Designing a nanobody against a pyridoxamine 5'-phosphate oxidase family protein

How can one binder satisfy acidic and basic side chains, greasy patches and exposed backbone, all close together? That is the problem posed by this site on a pyridoxamine 5'-phosphate oxidase family protein from Bacillales. All structures and binding effects here are computed, not measured, and may be mistaken.

Target sequence: MEPFDHWNIWKDVASQSFGFSFASVNPDGTPHVTPIGSLILSKDEPKGLYFQIFTSQMTRNLERNNRVCILAINSSKWFLLRSFLSRKFKTPPGVRLSGTVGEKRIATEDEIQSLKESLGLLGRFFKTGPGGLNIKYVREILFASVKPVYVGKLTKGLFE

Starting nanobody: QLQLQESGPGLVKPSETLSLTCTVSGGSKKFGRYFDGWIRQPPGKGLEWIGHISDSGNPDYEPSLENRVTISVDTSKNQFSLKLSSVTAADTAVYYCARFVFGNLVAHRGQGTLVTVSS

Here is the predicted structure of the unmutated complex.
Amino acid sequence: MEPFDHWNIWKDVASQSFGFSFASVNPDGTPHVTPIGSLILSKDEPKGLYFQIFTSQMTRNLERNNRVCILAINSSKWFLLRSFLSRKFKTPPGVRLSGTVGEKRIATEDEIQSLKESLGLLGRFFKTGPGGLNIKYVREILFASVKPVYVGKLTKGLFE
Amino acid sequence: QLQLQESGPGLVKPSETLSLTCTVSGGSKKFGRYFDGWIRQPPGKGLEWIGHISDSGNPDYEPSLENRVTISVDTSKNQFSLKLSSVTAADTAVYYCARFVFGNLVAHRGQGTLVTVSS
């Protein structure tokens, strides 16, 4: 895939994921995977942001190499049930988004609101300050490339 | 604070098209991870998912309704809409606009509007 033709398609595929797996590079070149639930995606540009919470190894990795690959898998049970009963995925069951992570910064109130809106009732567990998950800091991600997830014949003809 | 408000006629004649609009206020404009759409509750029955649409206009519909339903989005007005054609008495229900997260979980819902299909 060339850089970010079809952002709207891949944003929509990624938005069905419950959580995301961020791959970063350890100092010795080996992979590290961090689960992140707080990624939110730009509506019109190939970028996102995530709230930096409990990510100490990934944070150290990003100081030396700011490249990431993010795996998003459609976790909707209705999508999965329909796809297996029909023996075909109508849309890709997942996507890999690759890009670079920017510097840590303080989240704006609008960005915090966007996270809470994107998590529904689960957003009540994300607080600033003592007694909750710290949602004070964000890092932006500029996405440079995309690779769909393919599952043999079930994805035949989808963005191959 | 995010609010969703349904508007549209409460009475529709059989064979005509049911048309509703949802106005979204207080939501963020740059980032998100959600879909907006419609559910309904026929009298004495449970909630039924109709469909949803992304902010880029890519819809997904309940298969049994797919040939009669159109959901559209107008980002310039912060609105999305439902059109359900060829209605019958079976389409009488309270209609809610809703915001969905994680694909299909209802995160936010309007107060609902009763639409009656009657001569």

Numbering runs sequentially along each chain and follows no antibody scheme. Every swap is in the binder, and each design is built from, and compared with, the running best.

1. What does K29Y do in CDR1, where the lysine only grazes the target's K43? Result: The modelled interaction gets stronger, and the swap is kept. Y29 lies against the target's D110, Q113, S114 and E117, hydrogen-bonding to E117 and, through its backbone, to K43. The ring's broad contact with this helix probably outweighs the contacts that the binder's S28 gives up.

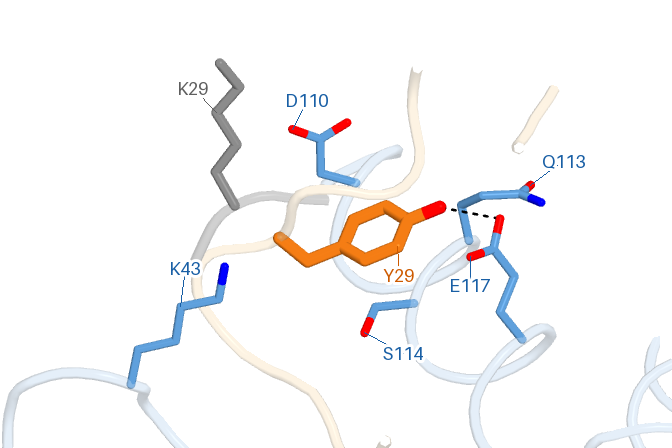
K29Y beside target K43, D110, Q113, S114 and E117, with the old side chain gray, the new one orange and target residues blue. Dashes in these pictures mark polar contacts in a single prediction; the text goes by what most predictions agree on, which may be fewer bonds.

2. In CDR2, N58 hydrogen-bonds to the target's D12. How does N58S fare? Result: It is a poorer predicted binder, so N58 stays. Serine hardly reaches D12 and seems too short to keep the bond. The binder's Y29 also shifts away from target Q113 and E117.

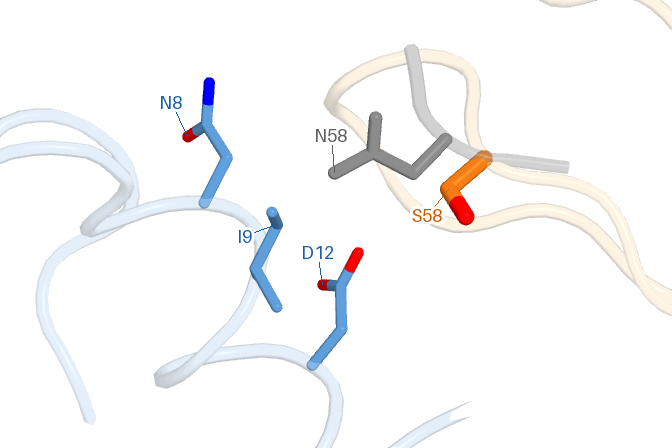
N58S with target N8, I9 and D12.

3. Binder Y29 covers the target helix around S114, while G32 pairs backbone to backbone with target L41. What follows from Y29A and G32L in CDR1? Result: A large predicted loss leaves the running best unchanged. Both backbone bonds survive and L32 meets target K43, but A29 has none of the ring's helix contacts. That is the likeliest cost, though neither swap is tested alone.

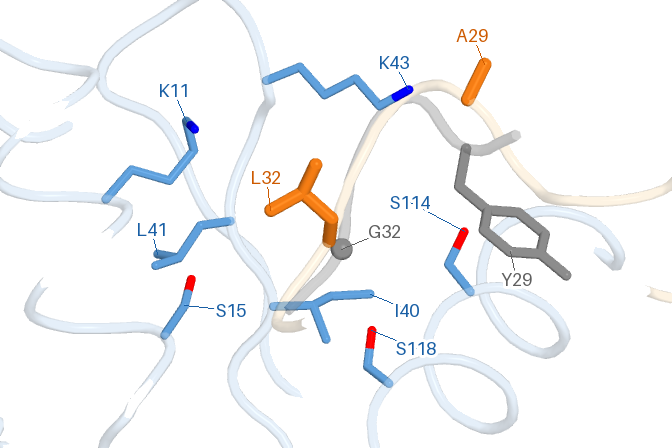
G32L and Y29A near target L41, K43, S114 and S118.

4. What about Y29K, F31W and N104G together? Besides Y29 on the helix, these replace CDR1's F31, nestled among target residues I40 to S42 and K47 to L49, and CDR3's N104, which rests on target W78. Result: The modelled interaction gets weaker, and none is kept. W31 fills much the same site, but K29 loses the helix and G104 leaves W78. Undoing the earlier tyrosine gain could explain the loss, so tryptophan's own effect is unclear.

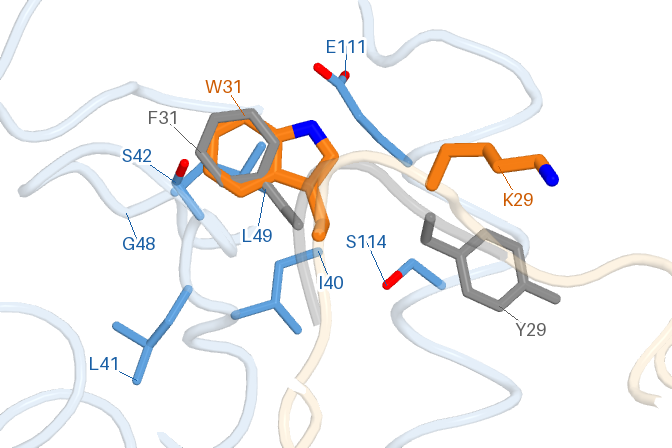
F31W and Y29K with target I40, L41, S42, G48, L49, E111 and S114.

5. G103 in CDR3 just brushes the target's Q16. What happens with G103I? Result: The swap is predicted to destabilize the complex greatly and is set aside. No reliable binding arrangement emerges, so new contacts cannot be read. This version of the loop may need glycine's flexibility or lack room for a branched side chain.

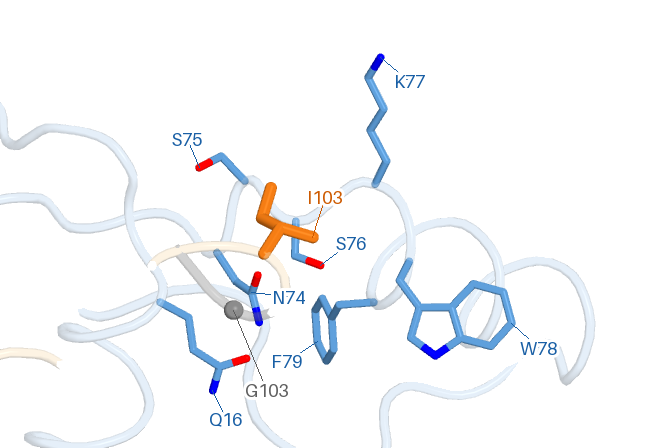
G103I laid onto the earlier design's pose, near target Q16 and N74 to F79.

6. How do K30Q, F35L and G103N combine? In CDR1, K30 shares a backbone hydrogen bond with target K43 and F35 lies across target D12, S15 and Q16, while CDR3's G103 skims Q16. Result: This is a far poorer predicted binder, and it is dropped. Its placement on the target is uncertain. Losing the F35 ring or restricting the CDR3 loop could each contribute, but the effects cannot be separated.

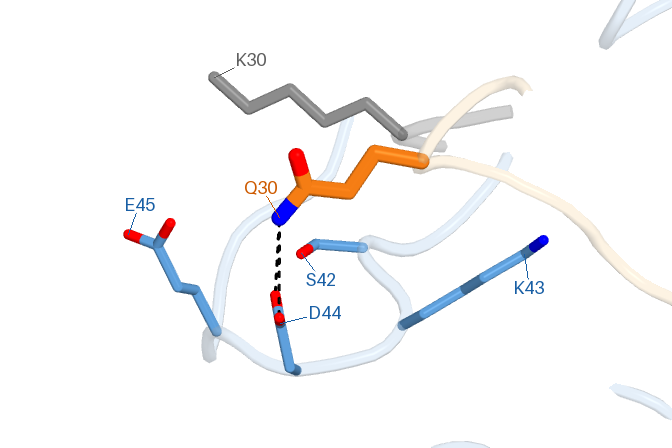
K30Q beside target S42, K43, D44 and E45.

7. Binder G32 holds target L41 through its backbone alone. What does G32I change? Result: The modelled interaction is about as strong as before, and the running best keeps glycine. I32 preserves the backbone bond and leans on target K43, an addition that appears to be worth little here.

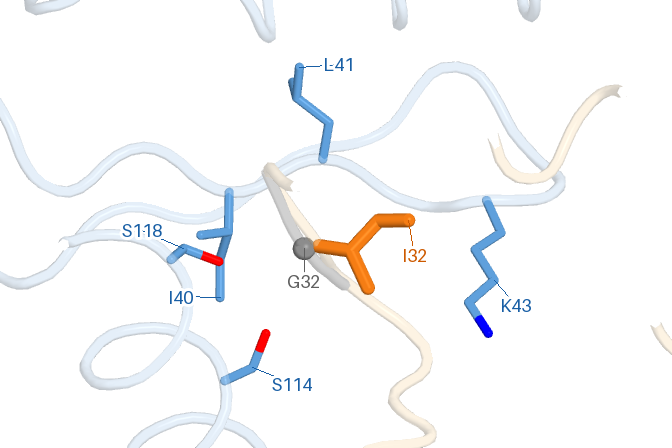
G32I with target I40, L41, K43, S114 and S118.

8. Binder F31 sits against the target's strands, and in CDR3, V101 touches target S118 while F102 contacts target F18 and L119. What comes of F31L, V101Q and F102L? Result: The predicted loss is large, and all three are discarded. The binder finds no dependable position. Leucine may fill the site of F31 poorly, but either CDR3 swap could also be responsible.

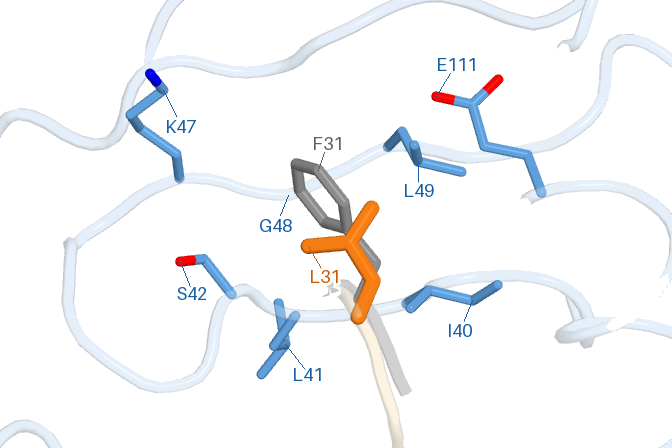
F31L among target I40 to S42, K47 to L49 and E111.

9. With binder F31 on those strands and G32 bonded to target L41, what do F31Y and G32I do together? Result: They are predicted to stabilize the complex, and both enter the running best. Y31 keeps the phenylalanine's contacts, and I32 adds packing against target K43. Since G32I alone is neutral, the gain seems to come from tyrosine or from the pairing. The contacts do not show why.

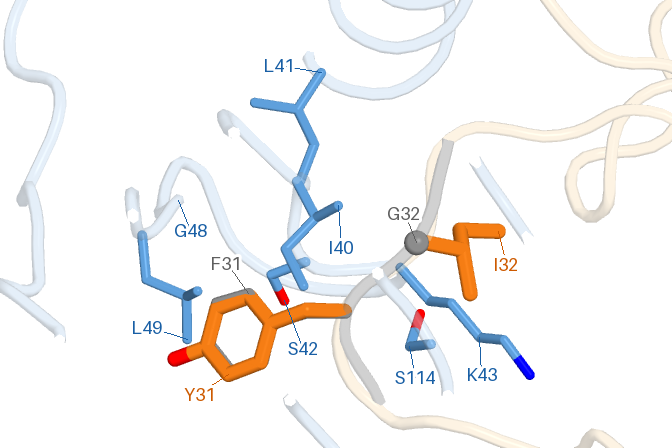
F31Y and G32I with target I40 to K43, G48, L49 and S114.

10. CDR2's S56 hydrogen-bonds to target N8 and K11, and CDR3's V101 rests on target S118. What is the effect of S56N with V101L? Result: The modelled interaction gets much weaker, so neither carries forward. N56 bonds to target D12 and the N8 backbone but lets go of K11. L101 reaches target L119 as binder F102 loses it, and binder Y29 and F35 also lose some packing. The larger side chains may disturb an existing fit.

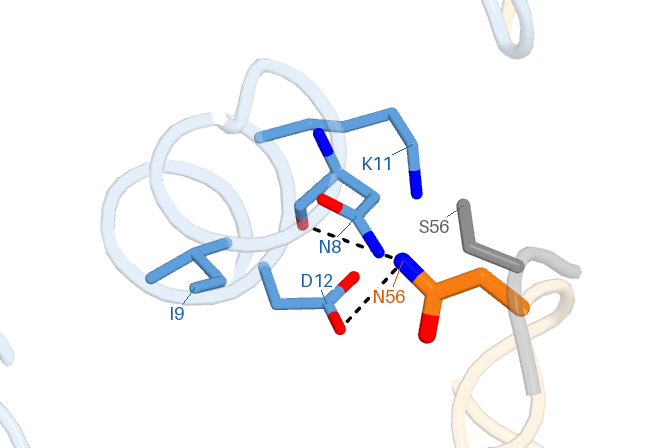
S56N near target N8, I9, K11 and D12.

11. Binder I32 pairs with the backbone of target L41 and touches K43. Does I32V, one carbon smaller, matter? Result: It brings a predicted loss, and isoleucine remains. V32 keeps both contacts and adds target K11, but binder Y29 loses its packing on target D110, Q113 and S114 as binder S28 gains contacts. The cost may lie in this rearrangement of CDR1.

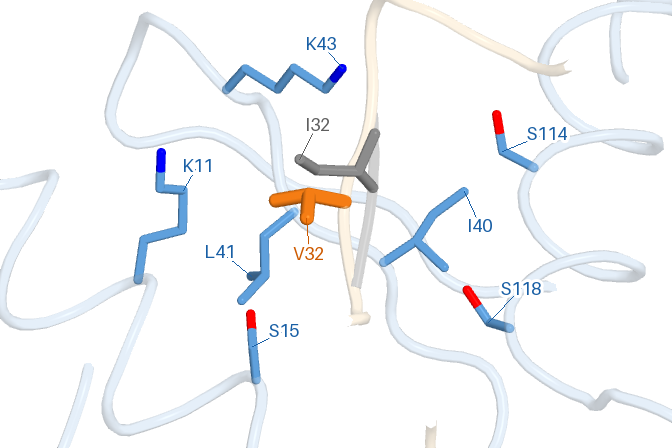
I32V with target K11, L41, K43 and S114.

12. What do S54D, D55N, S56G and V101E do as a set? In CDR2, S54 bonds to target D12, D55 forms a salt bridge with target K11 while lying near D12, and S56 bonds to target N8 and K11. CDR3's V101 meets target S118. Result: The design is a much poorer predicted binder and is not retained. It has no trustworthy docked structure. Plausibly, the new acids repel target D12 and E117 while the hold on K11 is lost.

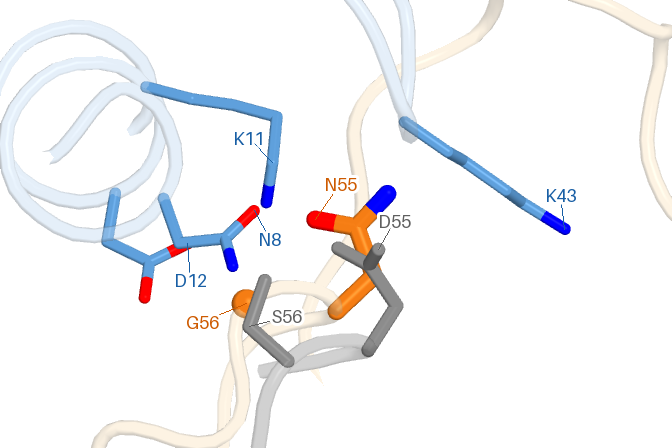
D55N and S56G laid onto the earlier design's pose, with target N8, K11, D12 and K43.

13. How does the binder respond to P59T, F100L, V101T and F102G? P59 in CDR2 and F100 in CDR3 make no lasting target contact, whereas V101 touches target S118 and F102 covers target F18, L119 and L122. Result: A predicted gain makes this the running best. T59 and L100 stay off the target, T101 hydrogen-bonds to the S118 backbone, and G102 makes only glancing contact. Binder L105 now covers F18, binder N104 bonds to target S76, and framework E66 pairs with target R82, though binder R99 loses its salt bridge to target E117. Glycine may let CDR3 settle differently, but no single swap can take the credit.

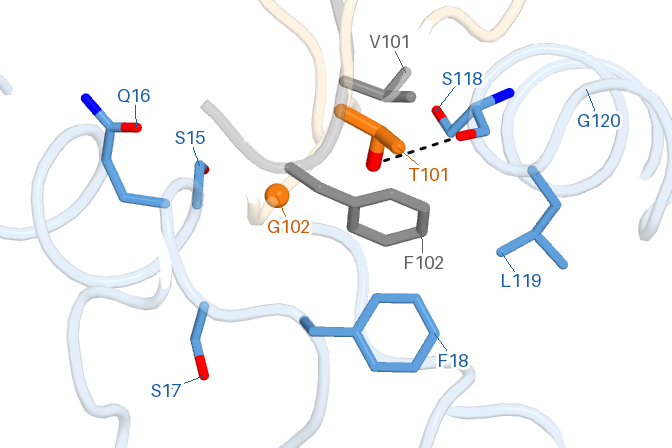
F102G and V101T with target S15 to F18 and S118 to G120.

14. In CDR1, I32 touches target L41 and K43, and R33 bonds to the backbone of target F18 and G37 while lying against F20 and I40. Binder G103 now shares a backbone bond with target Q16. What happens with I32D, R33N and G103Y? Result: They are predicted to destabilize the complex severely, and the running best stands. D32 forms salt bridges with target K11 and K43, N33 bonds to the backbone of target L39 and L41, and Y103 trades Q16 for target F18 and L119. These contacts may not repay the loss of arginine's long reach, although the cause is not isolated.

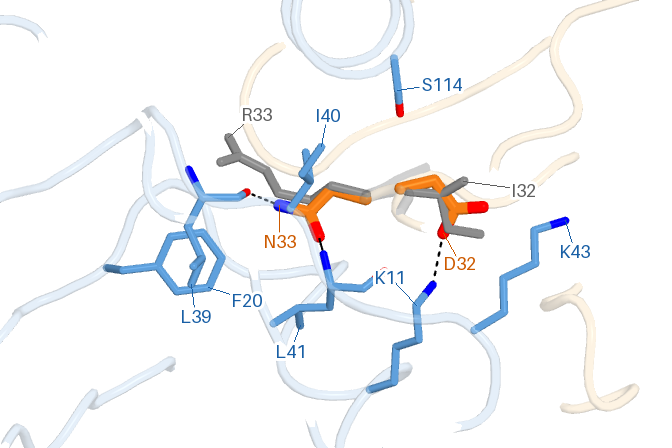
R33N and I32D near target K11, F20, L39, I40, L41 and K43.

15. CDR1's Y34 scarcely meets target S118. In CDR3, G103 bonds to the backbone of target Q16, and A107 skirts target E117 to G120. What do Y34T, G103I and A107S bring? Result: This is a better predicted binder, and all three are kept. T34 fits against target E117 and S118, S107 bonds to the E117 backbone, and binder R99 regains its salt bridge. I103 contacts target S75 and takes over F18 from binder L105. G103I alone gives a large predicted loss in design 5, so context matters: perhaps removing the binder's F102 has opened room beside F18.

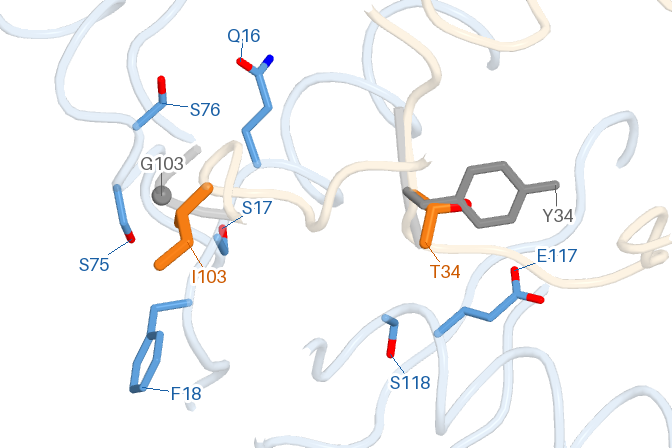
G103I and Y34T with target Q16, F18, S75, E117 and S118.

Design 15 is the overall best, a far better predicted binder than the start, with a confidently modelled interface. It carries K29Y, F31Y, G32I, Y34T, P59T, F100L, V101T, F102G, G103I and A107S.

Final sequence: QLQLQESGPGLVKPSETLSLTCTVSGGSYKYIRTFDGWIRQPPGKGLEWIGHISDSGNTDYEPSLENRVTISVDTSKNQFSLKLSSVTAADTAVYYCARLTGINLVSHRGQGTLVTVSS

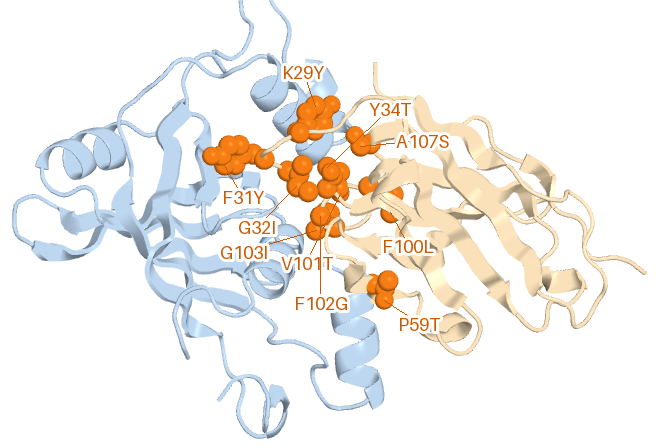
The whole final complex, with the target pale blue, the binder pale orange and side chains that differ from the start as orange spheres.

What does this target want from a binder? The predictions favor a CDR1 that pairs its backbone with target L41 and K43, with tyrosine at 29 against the helix and tyrosine at 31 against the strands. Isoleucine is preferred to valine at 32. The best models also retain a long arginine at 33 reaching the target's backbone, and an aromatic ring at 35, though neither is tested alone.

In CDR2, they favor polar groups matched in length and charge to target N8, K11 and D12, namely the binder's S54, D55, S56 and N58. Binder acids at 60 and 66 meet target R82. Small hydroxyl-bearing residues at 34, 101 and 107, along with arginine at 99, suit target E117 and S118. Target F18 is consistently covered by a hydrophobic CDR3 side chain, whose position depends on the rest of the loop.

The predictions argue against removing the ring at 29, shortening 58 or putting isoleucine at 103 in the original CDR3. More tentatively, because those swaps come in groups, they disfavor acids at 32, 54 and 101 and larger side chains at 56 and 101.